The target was a PDZ domain-containing protein, represented here by the domain itself. The binding site ran across its strands, taking in a helix on one side and several surrounding loops, and the binder was an antibody Fv made of a VH and a VL chain.

Target sequence: PCPRLCHLRKLPNFTGYGFNLHAEKGKTGHYIGKVDIGSPAEFAGVKDGDRIVEVNGVNLCERTNKQVVERIKSDPNETIFLVVDPETD

Starting design: VH: QVQLQESGAGLVKPSETLSLTCGVAGGSFSGYLYSWIRQPPGKGLEWIGEIRSTGSTKYNPSLKSRVTISVDTSKSQFSLKLSSVTAADTAVYYCARIKGEETFTRALAYWGQGTLVTVSS VL: DIQMTQSPSILSASVGDRVTITCRASQSIRNNLAWYQQKPGKAPTLVIYDADTLGSGVPSRFSGTESGTEFTLTISSLQPDDFATYYCQQLYSLPDTFGQGTKLEIK

Predicted starting complex, target first:
Amino acid sequence: PCPRLCHLRKLPNFTGYGFNLHAEKGKTGHYIGKVDIGSPAEFAGVKDGDRIVEVNGVNLCERTNKQVVERIKSDPNETIFLVVDPETD
Amino acid sequence: QVQLQESGAGLVKPSETLSLTCGVAGGSFSGYLYSWIRQPPGKGLEWIGEIRSTGSTKYNPSLKSRVTISVDTSKSQFSLKLSSVTAADTAVYYCARIKGEETFTRALAYWGQGTLVTVSS
Amino acid sequence: DIQMTQSPSILSASVGDRVTITCRASQSIRNNLAWYQQKPGKAPTLVIYDADTLGSGVPSRFSGTESGTEFTLTISSLQPDDFATYYCQQLYSLPDTFGQGTKLEIK
């Protein structure tokens, strides 16, 4: 297992972090869909299909997609993900 | 409030290139995903492709050989070129933008009003 | 390509009715489903995203649910403004396929 800590910081010429979020139906799994080239997510080392385990040090177990989004947005300029890639998940 | 507006010729001859521009006003252009969608008269919606303001594109495989989407960030515009058109390409063409990065969805919340392009000799 | 099959193709209903429109994906798309409303001569407008989340300004009489690969859009008490054509769109895998549409018309 290779959990990775990814520190996403907003960029002056890029709105948002440049990824979309997938959730498992009826479960707590939260995944990165696609990561945009040139985005804060890419620079932070986030990869397509990564599972997000923690946001800002808080485990996402049993949280809804809406709760996860709210936590990601708690600091408007940055967020820190603990991720695992789909092969080690 | 973000506003999108399609522009371009409404009549194109068969075998020529359809060319449209979408102007984006009322918000930041950068950091968003923009799309072209078309709707033949009386028919459903077809996704043509998308572009990020950084220039990264993805196209519908059914159109990929004929489609080019490009961006001009200095003008807050993105464009569609569809080559070798036939009557089957007659449609209302829409440009659109995702709701926002804060929602982390690729759903399209902002649409232009659409422009009819007719392919006819 | 992921196919999105809507049913019914046409739905006739009266003001005040509860109506349900269904969209079935040909494979799992997780919660990556949007619903759009389109009135004649107008662009689509976003109703639901992430399968069950209301778009901005959308009345609470609209709701979305999912069960496996089947997604529903429900209008709890139909209003005159709701007569339109509805499309689902999957956002899981490119191309971002739309359903063929459901026309909701006044009875």
């Amino acid at each position: 297992p290779c959990p990775r800590l990814c520190h996403l910081r907003k960029l002056p010429n890029f709105t948002g972090y440049g990824f979309n979020l997938h959730a498992e139906k009826g479960k707590t799994g939260h995944y990165i869909g696609k990561v945009d080239i040139g985005s804060p997510a890419e620079f932070a080392g986030v990869k397509d299909g990564d599972r997000i385990v923690e946001v800002n040090g808080v485990n996402l177990c049993e949280r809804t997609n809406k709760q996860v989004v709210e936590r990601i947005k708690s600091d408007p300029n940055e967020t820190i993900f603990l991720v695992v890639d789909p092969e080690t998940d | 409030q973000v506003q999108l507006q399609e522009s371009g010729a409404g009549l194109v001859k068969p075998s020529e290139t359809l060319s449209l521009t979408c102007g984006v006003a009322g918000g930041s252009f950068s950091g968003y995903l923009y799309s072209w969608i078309r709707q033949p008269p009386g028919k459903g919606l077809e996704w043509i492709g998308e572009i990020r303001s950084t220039g990264s594109t993805k196209y519908n495989p059914s159109l990929k050989s004929r489609v080019t989407i490009s961006v001009d960030t200095s003008k807050s515009q993105f464009s569609l070129k569809l080559s070798s058109v036939t009557a089957a390409d007659t449609a209302v063409y829409y440009c659109a933008r995702i709701k926002g990065e804060e929602t982390f969805t690729r759903a399209l919340a902002y649409w232009g009003q659409g422009t009819l392009v007719t392919v006819s000799s | 390509d992921i196919q999105m099959t809507q049913s019914p193709s046409i739905l006739s209903a009266s003001v005040g009715d509860r109506v349900t429109i269904t969209c079935r994906a040909s494979q799992s798309i997780r919660n990556n489903l949007a619903w759009y409303q389109q009135k004649p001569g107008k662009a689509p407008t976003l109703v639901i995203y992430d399968a069950d989340t209301l778009g901005s300004g959308v009345p609470s009489r609209f709701s979305g649910t999912e069960s496996g690969t089947e997604f529903t859009l429900t209008i709890s008490s139909l209003q005159p403004d709701d007569f339109a054509t509805y499309y689902c769109q999957q956002l899981y895998s490119l191309p971002d396929t739309f359903g063929q549409g459901t026309k909701l018309e006044i009875k």

Residues are numbered sequentially along each chain, not by an antibody scheme. Binder residues are marked VH or VL, and all other numbered residues belong to the target. Every structure and every gain, loss or tie described here was computed, not measured. Each design was built from, and compared with, the best one so far, called the incumbent.

The first design changed VH Ser28 to Ala and VL Asp50 to Asn. The serine, in CDR-H1, had only grazed Thr15, while the aspartate, in CDR-L2, had hydrogen-bonded to Asn65 on the target's helix. According to the prediction, this variant bound worse than the starting design, which stayed the incumbent. It could not be placed reliably on the target, so its contacts offered no explanation, and neither substitution could be singled out.

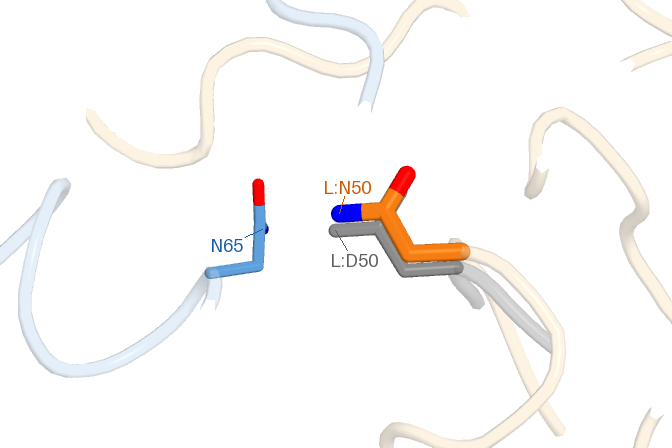
VL Asp50 to Asn beside Asn65, with the old side chain in gray, the new one in orange and target residues in blue. These views use one predicted model apiece and draw its polar contacts as dashes; the text counts only contacts that most of the models share.

Next came two substitutions in CDR-L3, VL Leu91 to Gly and VL Leu94 to Tyr. Neither leucine had made lasting contact with the target. The pair was predicted to leave the antibody better able to bind, and this design became the incumbent. Both new residues met Lys34, the glycine through a backbone hydrogen bond and the tyrosine by lying against it. Elsewhere, VH Arg106 gained contact with Lys34 and a salt bridge to Asp36, and VL Arg30 reached Glu24. The loop probably fitted around the lysine more closely, though the share of each substitution was unclear.

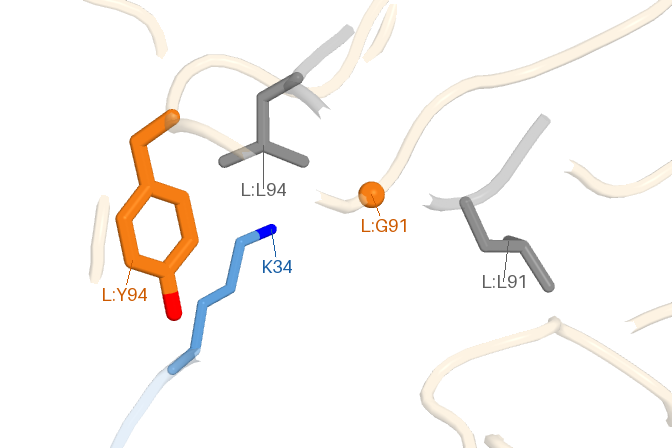
VL Leu91 to Gly and VL Leu94 to Tyr, shown with Lys34.

The following design changed VL Tyr94 to Trp, replacing the ring that rested on Lys34. The calculation marked this as an improvement in binding, and the tryptophan was carried forward. It rested on the same lysine. Its broader, electron-rich ring may have covered more of the lysine's hydrocarbon stem or interacted more favorably with its positive charge.

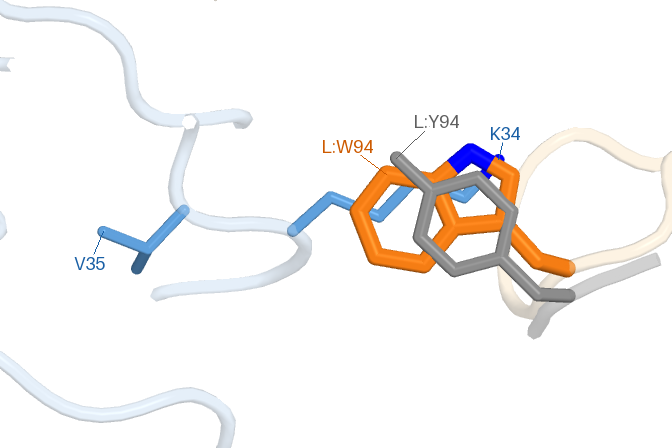
VL Tyr94 to Trp, shown with Lys34 and Val35.

In CDR-L1, VL Arg30 to Asn replaced a residue that had hydrogen-bonded to His22 and lain against His22, Glu24 and Tyr31. Under this substitution, predicted binding was worse, and the arginine stayed. The asparagine kept the contacts with His22 and Glu24 and added Ala23, but it no longer reached Tyr31, and VL Asn32 lost its hydrogen bond to His22. Shorter reach and the loss of positive charge near Glu24 were both plausible causes.

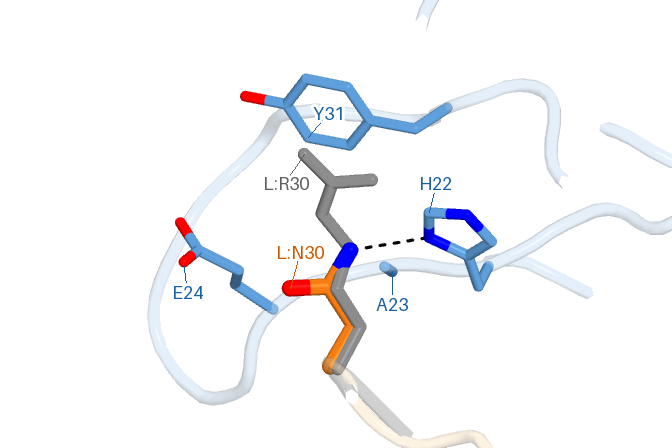
VL Arg30 to Asn among His22, Ala23, Glu24 and Tyr31.

Another design combined VH Ser56 to Trp with VL Arg30 to Leu. The serine, in CDR-H2, had just brushed Ile37, and the arginine had spanned His22, Glu24 and Tyr31. According to the prediction, the variant bound less well than the incumbent. The tryptophan settled against Asp36 and Ile37, while the leucine touched His22 and Tyr31 but gave up Glu24 and the hydrogen bond to His22. In CDR-H3, hydrogen bonds from VH Thr103 to Phe19 and from VH Phe104 to Asn20 also disappeared. These losses may have outweighed the added packing, but the effects of the two substitutions could not be separated.

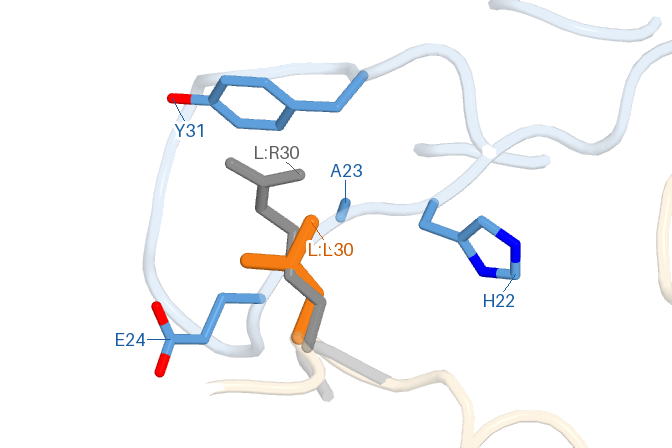
VL Arg30 to Leu, shown with His22, Ala23, Glu24 and Tyr31.

VL Asn31 to Thr altered a CDR-L1 residue that had sat against Ala23 and hydrogen-bonded to its backbone through both main chain and side chain. The change was expected to leave the antibody less able to bind, and it was dropped. Threonine reproduced those contacts, and VL Arg30 even gained a salt bridge to Glu24, but VL Asn32 lost its hydrogen bond to His22. The branched side chain may have nudged the loop, although the contacts did not clearly account for the result.

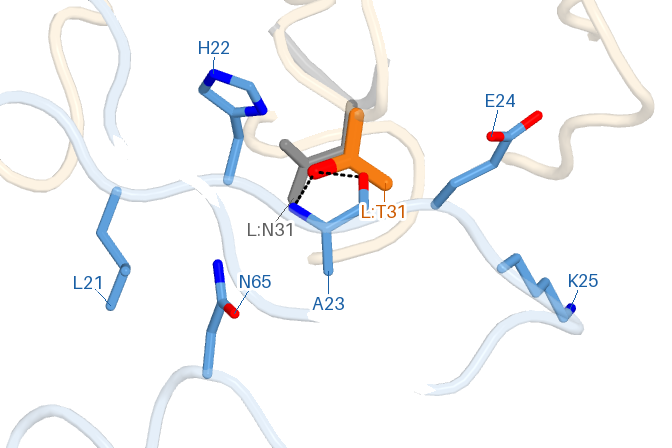
VL Asn31 to Thr beside the stretch from Leu21 to Lys25, along with Asn65.

In CDR-H3, VH Thr103 to Tyr replaced a side chain that had hydrogen-bonded to the backbone of Phe19. The computed verdict was weaker binding, so the threonine remained. The tyrosine found no stable contact with the target. Threonine holds its hydroxyl close to the main chain, and tyrosine probably carried its own too far out to meet the same strand.

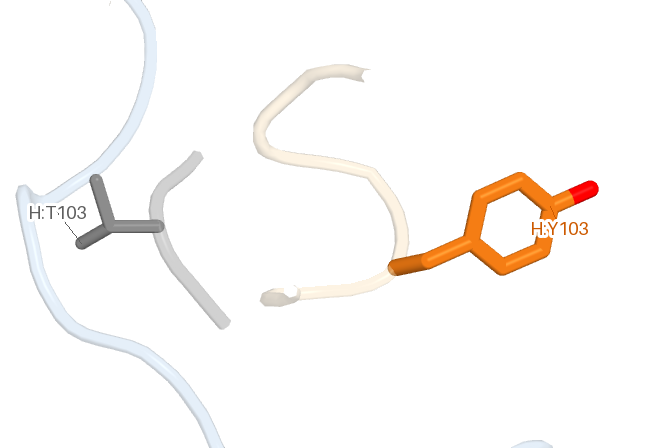
VH Thr103 to Tyr, with the old binder laid onto the new pose and no target residue near enough to draw.

VH Arg52 to Tyr changed a CDR-H2 residue that had leaned on Asp36 and formed a salt bridge with it. Under this substitution, modelled binding was far worse. No trustworthy arrangement of the complex emerged, leaving no new contacts to inspect. A rigid, bulky ring may simply have fitted poorly where a flexible polar chain had met the aspartate.

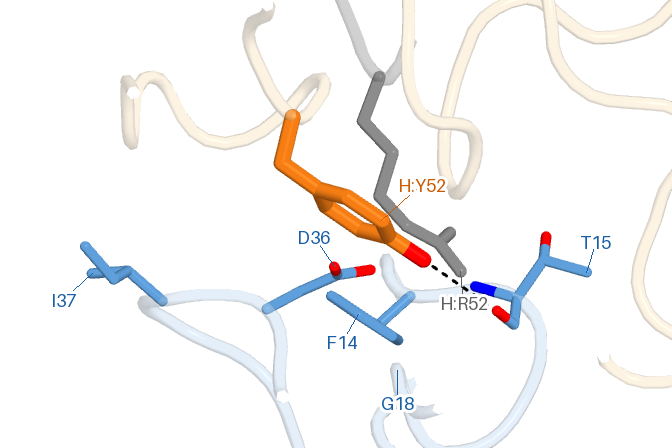
VH Arg52 to Tyr, shown with Phe14, Thr15, Gly18, Asp36 and Ile37.

The next design changed VH Phe104 to Val in CDR-H3. The phenylalanine had nestled among Phe19, Leu21, Val69 and Ile72, between strand and helix, while its backbone hydrogen-bonded to Phe19, Asn20 and Leu21. The prediction had this variant binding worse than the incumbent. Valine retained only the packing with Leu21 and Val69 and the backbone bond to Leu21. It was probably too small to fill this hydrophobic pocket, and a new hydrogen bond from VL Ser28 to Glu24 did not make up the difference.

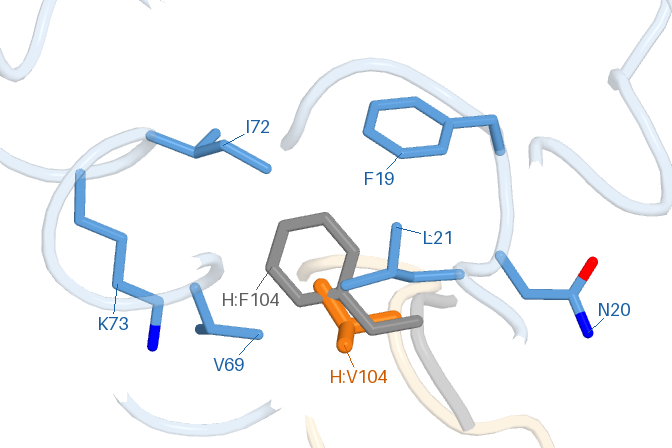
VH Phe104 to Val among Phe19, Asn20, Leu21, Val69, Ile72 and Lys73.

Back in CDR-L1, VL Asn32 to Asp put a charge on a residue that had hydrogen-bonded to Asn20 and His22 and rested against the histidine. This was predicted to leave the antibody better able to bind, and the design became the incumbent. Aspartate kept the same partners, but contacts shifted elsewhere. VH Ser30 and VH Tyr32 engaged Thr15, and VH Thr54 met Phe14, while VH Thr103 lost its bond to Phe19 and VH Phe104 lost its bond to Asn20 and its packing with Leu21. A carboxylate may have accepted stronger hydrogen bonds than the amide, though the wider shift could also have contributed.

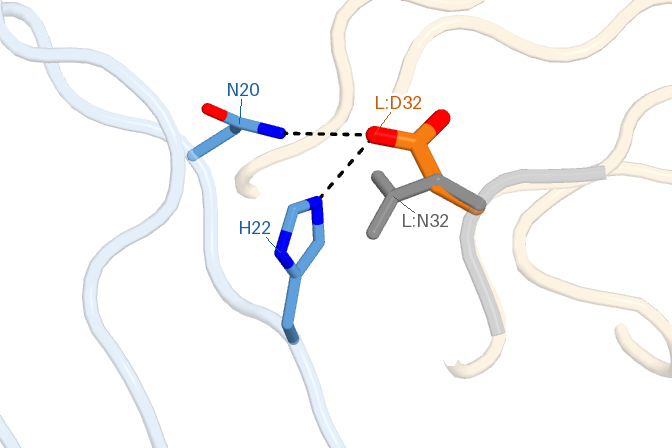
VL Asn32 to Asp, shown with Asn20 and His22.

VH Gly31 to Asn and VH Arg52 to Gln were then made together. The glycine, in CDR-H1, had skimmed Asn13, Phe14 and Thr15, and the arginine had held its salt bridge to Asp36. The calculation put binding about level with the incumbent, which kept its place. The asparagine hydrogen-bonded to the backbone of Asn13 and lay against Phe14 and Thr15, while the glutamine stayed on Asp36 and bonded to the backbone of Ile37. VH Glu102 gained a backbone bond to Lys73, but the links from VH Ser30 to Thr15, VH Thr54 to Phe14 and VL Asp32 to Asn20 were lost. Gains and losses appeared to cancel, suggesting that the salt bridge was replaceable, at least in this combination.

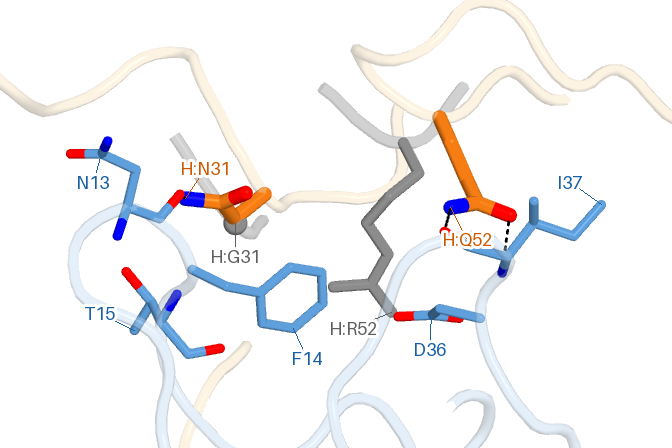
VH Arg52 to Gln and VH Gly31 to Asn, shown with Asn13, Phe14, Thr15, Asp36 and Ile37.

VL Gly91 to Arg added a long side chain where the glycine's backbone had hydrogen-bonded to Lys34. With this substitution, binding was predicted to be worse. The arginine made only glancing contact with the lysine, and VL Asp32 lost its bond to Asn20. Bulk probably obstructed the close approach of the backbone, consistent with leucine also lacking that lysine bond, and a positive charge near Lys34 may have added repulsion.

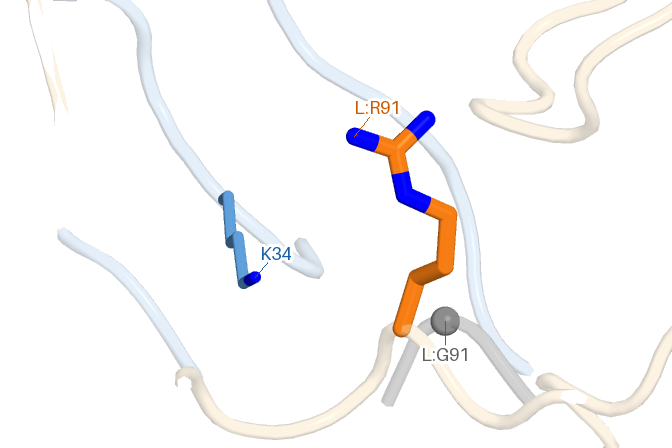
VL Gly91 to Arg beside Lys34.

One position along, VL Tyr92 to Gln replaced a ring that had lain against His22. According to the prediction, the variant bound more weakly than the incumbent. Glutamine traded that packing for a hydrogen bond to the histidine, and VH Glu50 ended up near the similarly charged Asp36. The aromatic surface was likely worth more than the polar bond, with charge repulsion a possible further cost.

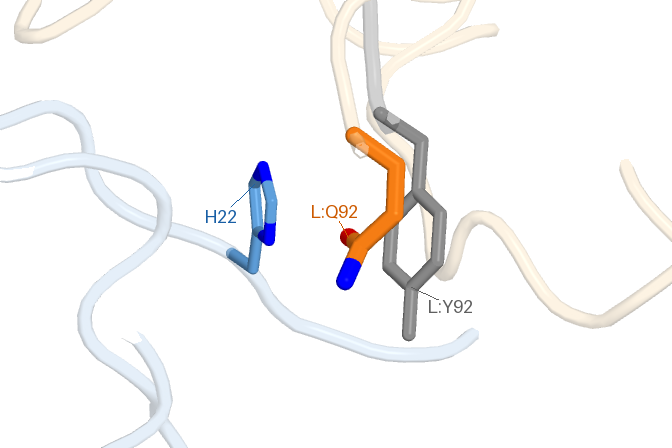
VL Tyr92 to Gln beside His22.

VL Trp94 to Ala cut the side chain that had covered Lys34 down to a methyl group. This was expected to leave the antibody less able to bind, and the tryptophan was retained. Alanine scarcely reached the lysine. Together with the leucine and tyrosine seen here earlier, that suggested the position benefited from a broad aromatic face.

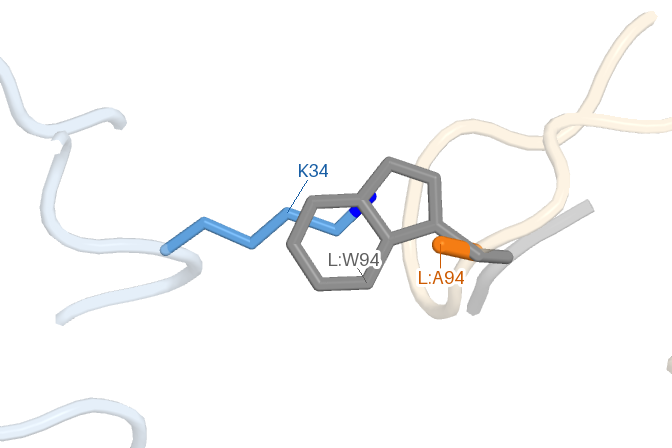
VL Trp94 to Ala beside Lys34.

VH Glu101 to Asp shortened a CDR-H3 residue that had touched Thr15 and Gly16. In the calculation, binding came out about the same, and the incumbent stood. The aspartate had no persistent contact with the target, so the glutamate's packing on this loop probably contributed little. Both residues are acidic, which left the role of the charge untested.

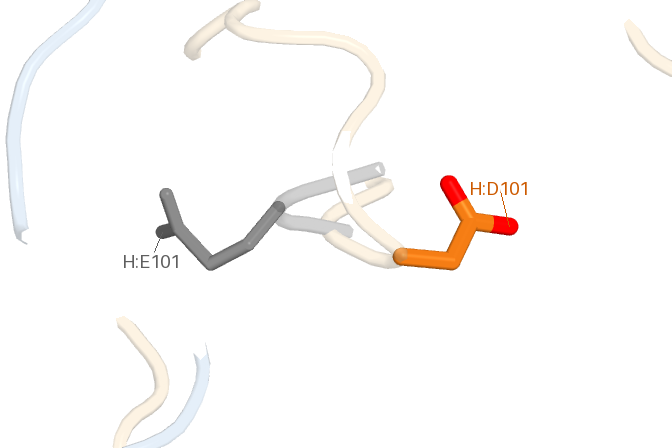
VH Glu101 to Asp, with the old binder overlaid on the new pose and no target residue close enough to show.

VL Arg30 to Asn then returned, this time in an incumbent carrying VL Asp32, where the arginine had lain across His22, Glu24 and Tyr31. Under this substitution, predicted binding was far worse. The asparagine touched only His22. Losing Glu24 as well as Tyr31 may explain why the penalty was larger than before, and the arginine's charge may also have mattered more with an aspartate nearby in the loop.

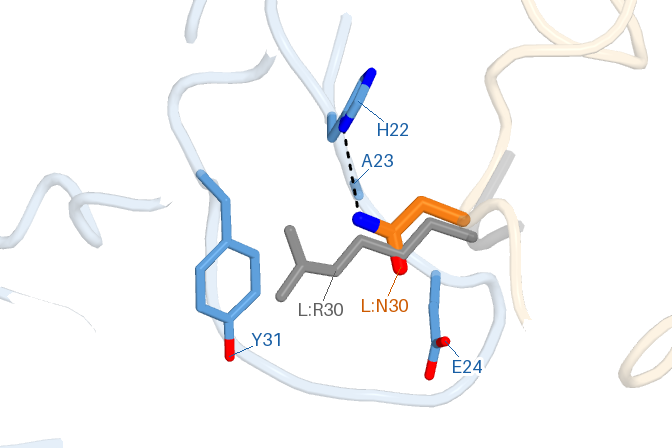
VL Arg30 to Asn, shown with His22, Ala23, Glu24 and Tyr31.

VL Arg30 to Tyr placed a ring where the arginine had met those same target residues. According to the prediction, this variant bound worse than the incumbent. Tyrosine preserved the contacts with His22, Glu24 and Tyr31, so the contacts alone did not explain the drop. Like asparagine and leucine, however, it lacked a positive charge, which plausibly mattered beside Glu24.

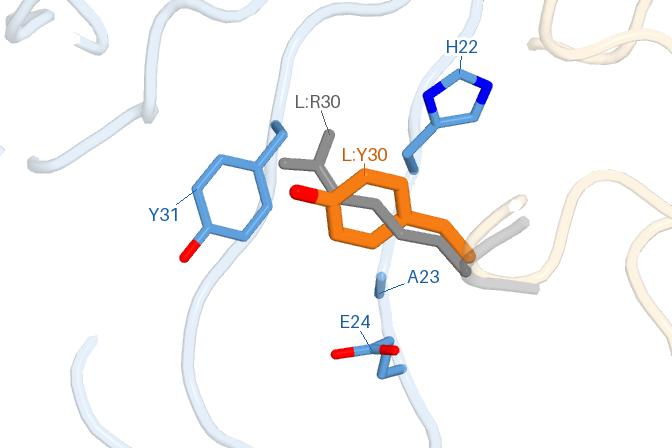
VL Arg30 to Tyr among His22, Ala23, Glu24 and Tyr31.

The best design overall differed from the start by VL Asn32 to Asp, VL Leu91 to Gly and VL Leu94 to Trp, with VH unchanged. It was predicted to bind far better than the starting design, and its interface was modelled with confidence.

Final design: VH: QVQLQESGAGLVKPSETLSLTCGVAGGSFSGYLYSWIRQPPGKGLEWIGEIRSTGSTKYNPSLKSRVTISVDTSKSQFSLKLSSVTAADTAVYYCARIKGEETFTRALAYWGQGTLVTVSS VL: DIQMTQSPSILSASVGDRVTITCRASQSIRNDLAWYQQKPGKAPTLVIYDADTLGSGVPSRFSGTESGTEFTLTISSLQPDDFATYYCQQGYSWPDTFGQGTKLEIK

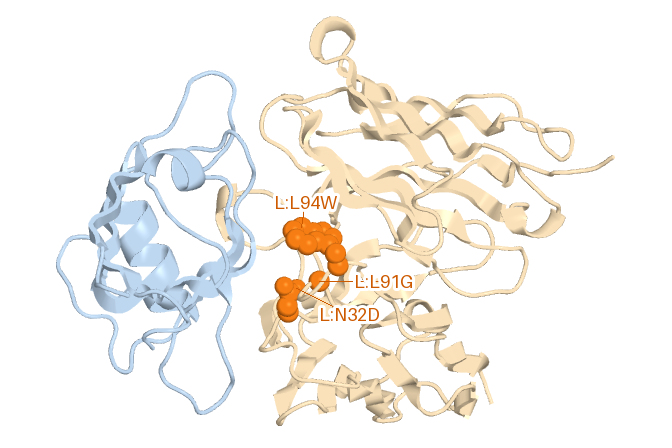
The whole final complex, with the target in pale blue, the binder in pale orange and the side chains that differ from the start as orange spheres.

Taken together, the predictions favored a binder that filled the hydrophobic pocket and gripped the strands beside it. The pocket lined by Phe19, Val69 and Ile72 suited a large hydrophobic side chain such as VH Phe104, with its backbone paired to Leu21 and the small, polar VH Thr103 next door. Lys34 was best served by a compact VL Gly91 and a broad aromatic VL Trp94, joined in the final model by a salt bridge from VL Asp96. Around Asn20, His22, Ala23 and Glu24, the preferred set was an acidic VL Asp32, an aromatic VL Tyr92, the amide of VL Asn31 and a long, positive VL Arg30. Asp36 suited a flexible polar partner at VH position 52, either arginine or, alongside VH Asn31, glutamine.

The predictions argued against a bulky ring at VH position 52 or 103, a large side chain at VL position 91, the loss of a ring at VH position 104 or VL positions 92 and 94, and a neutral residue at VL position 30. Side-chain length at VH position 101 seemed to matter little.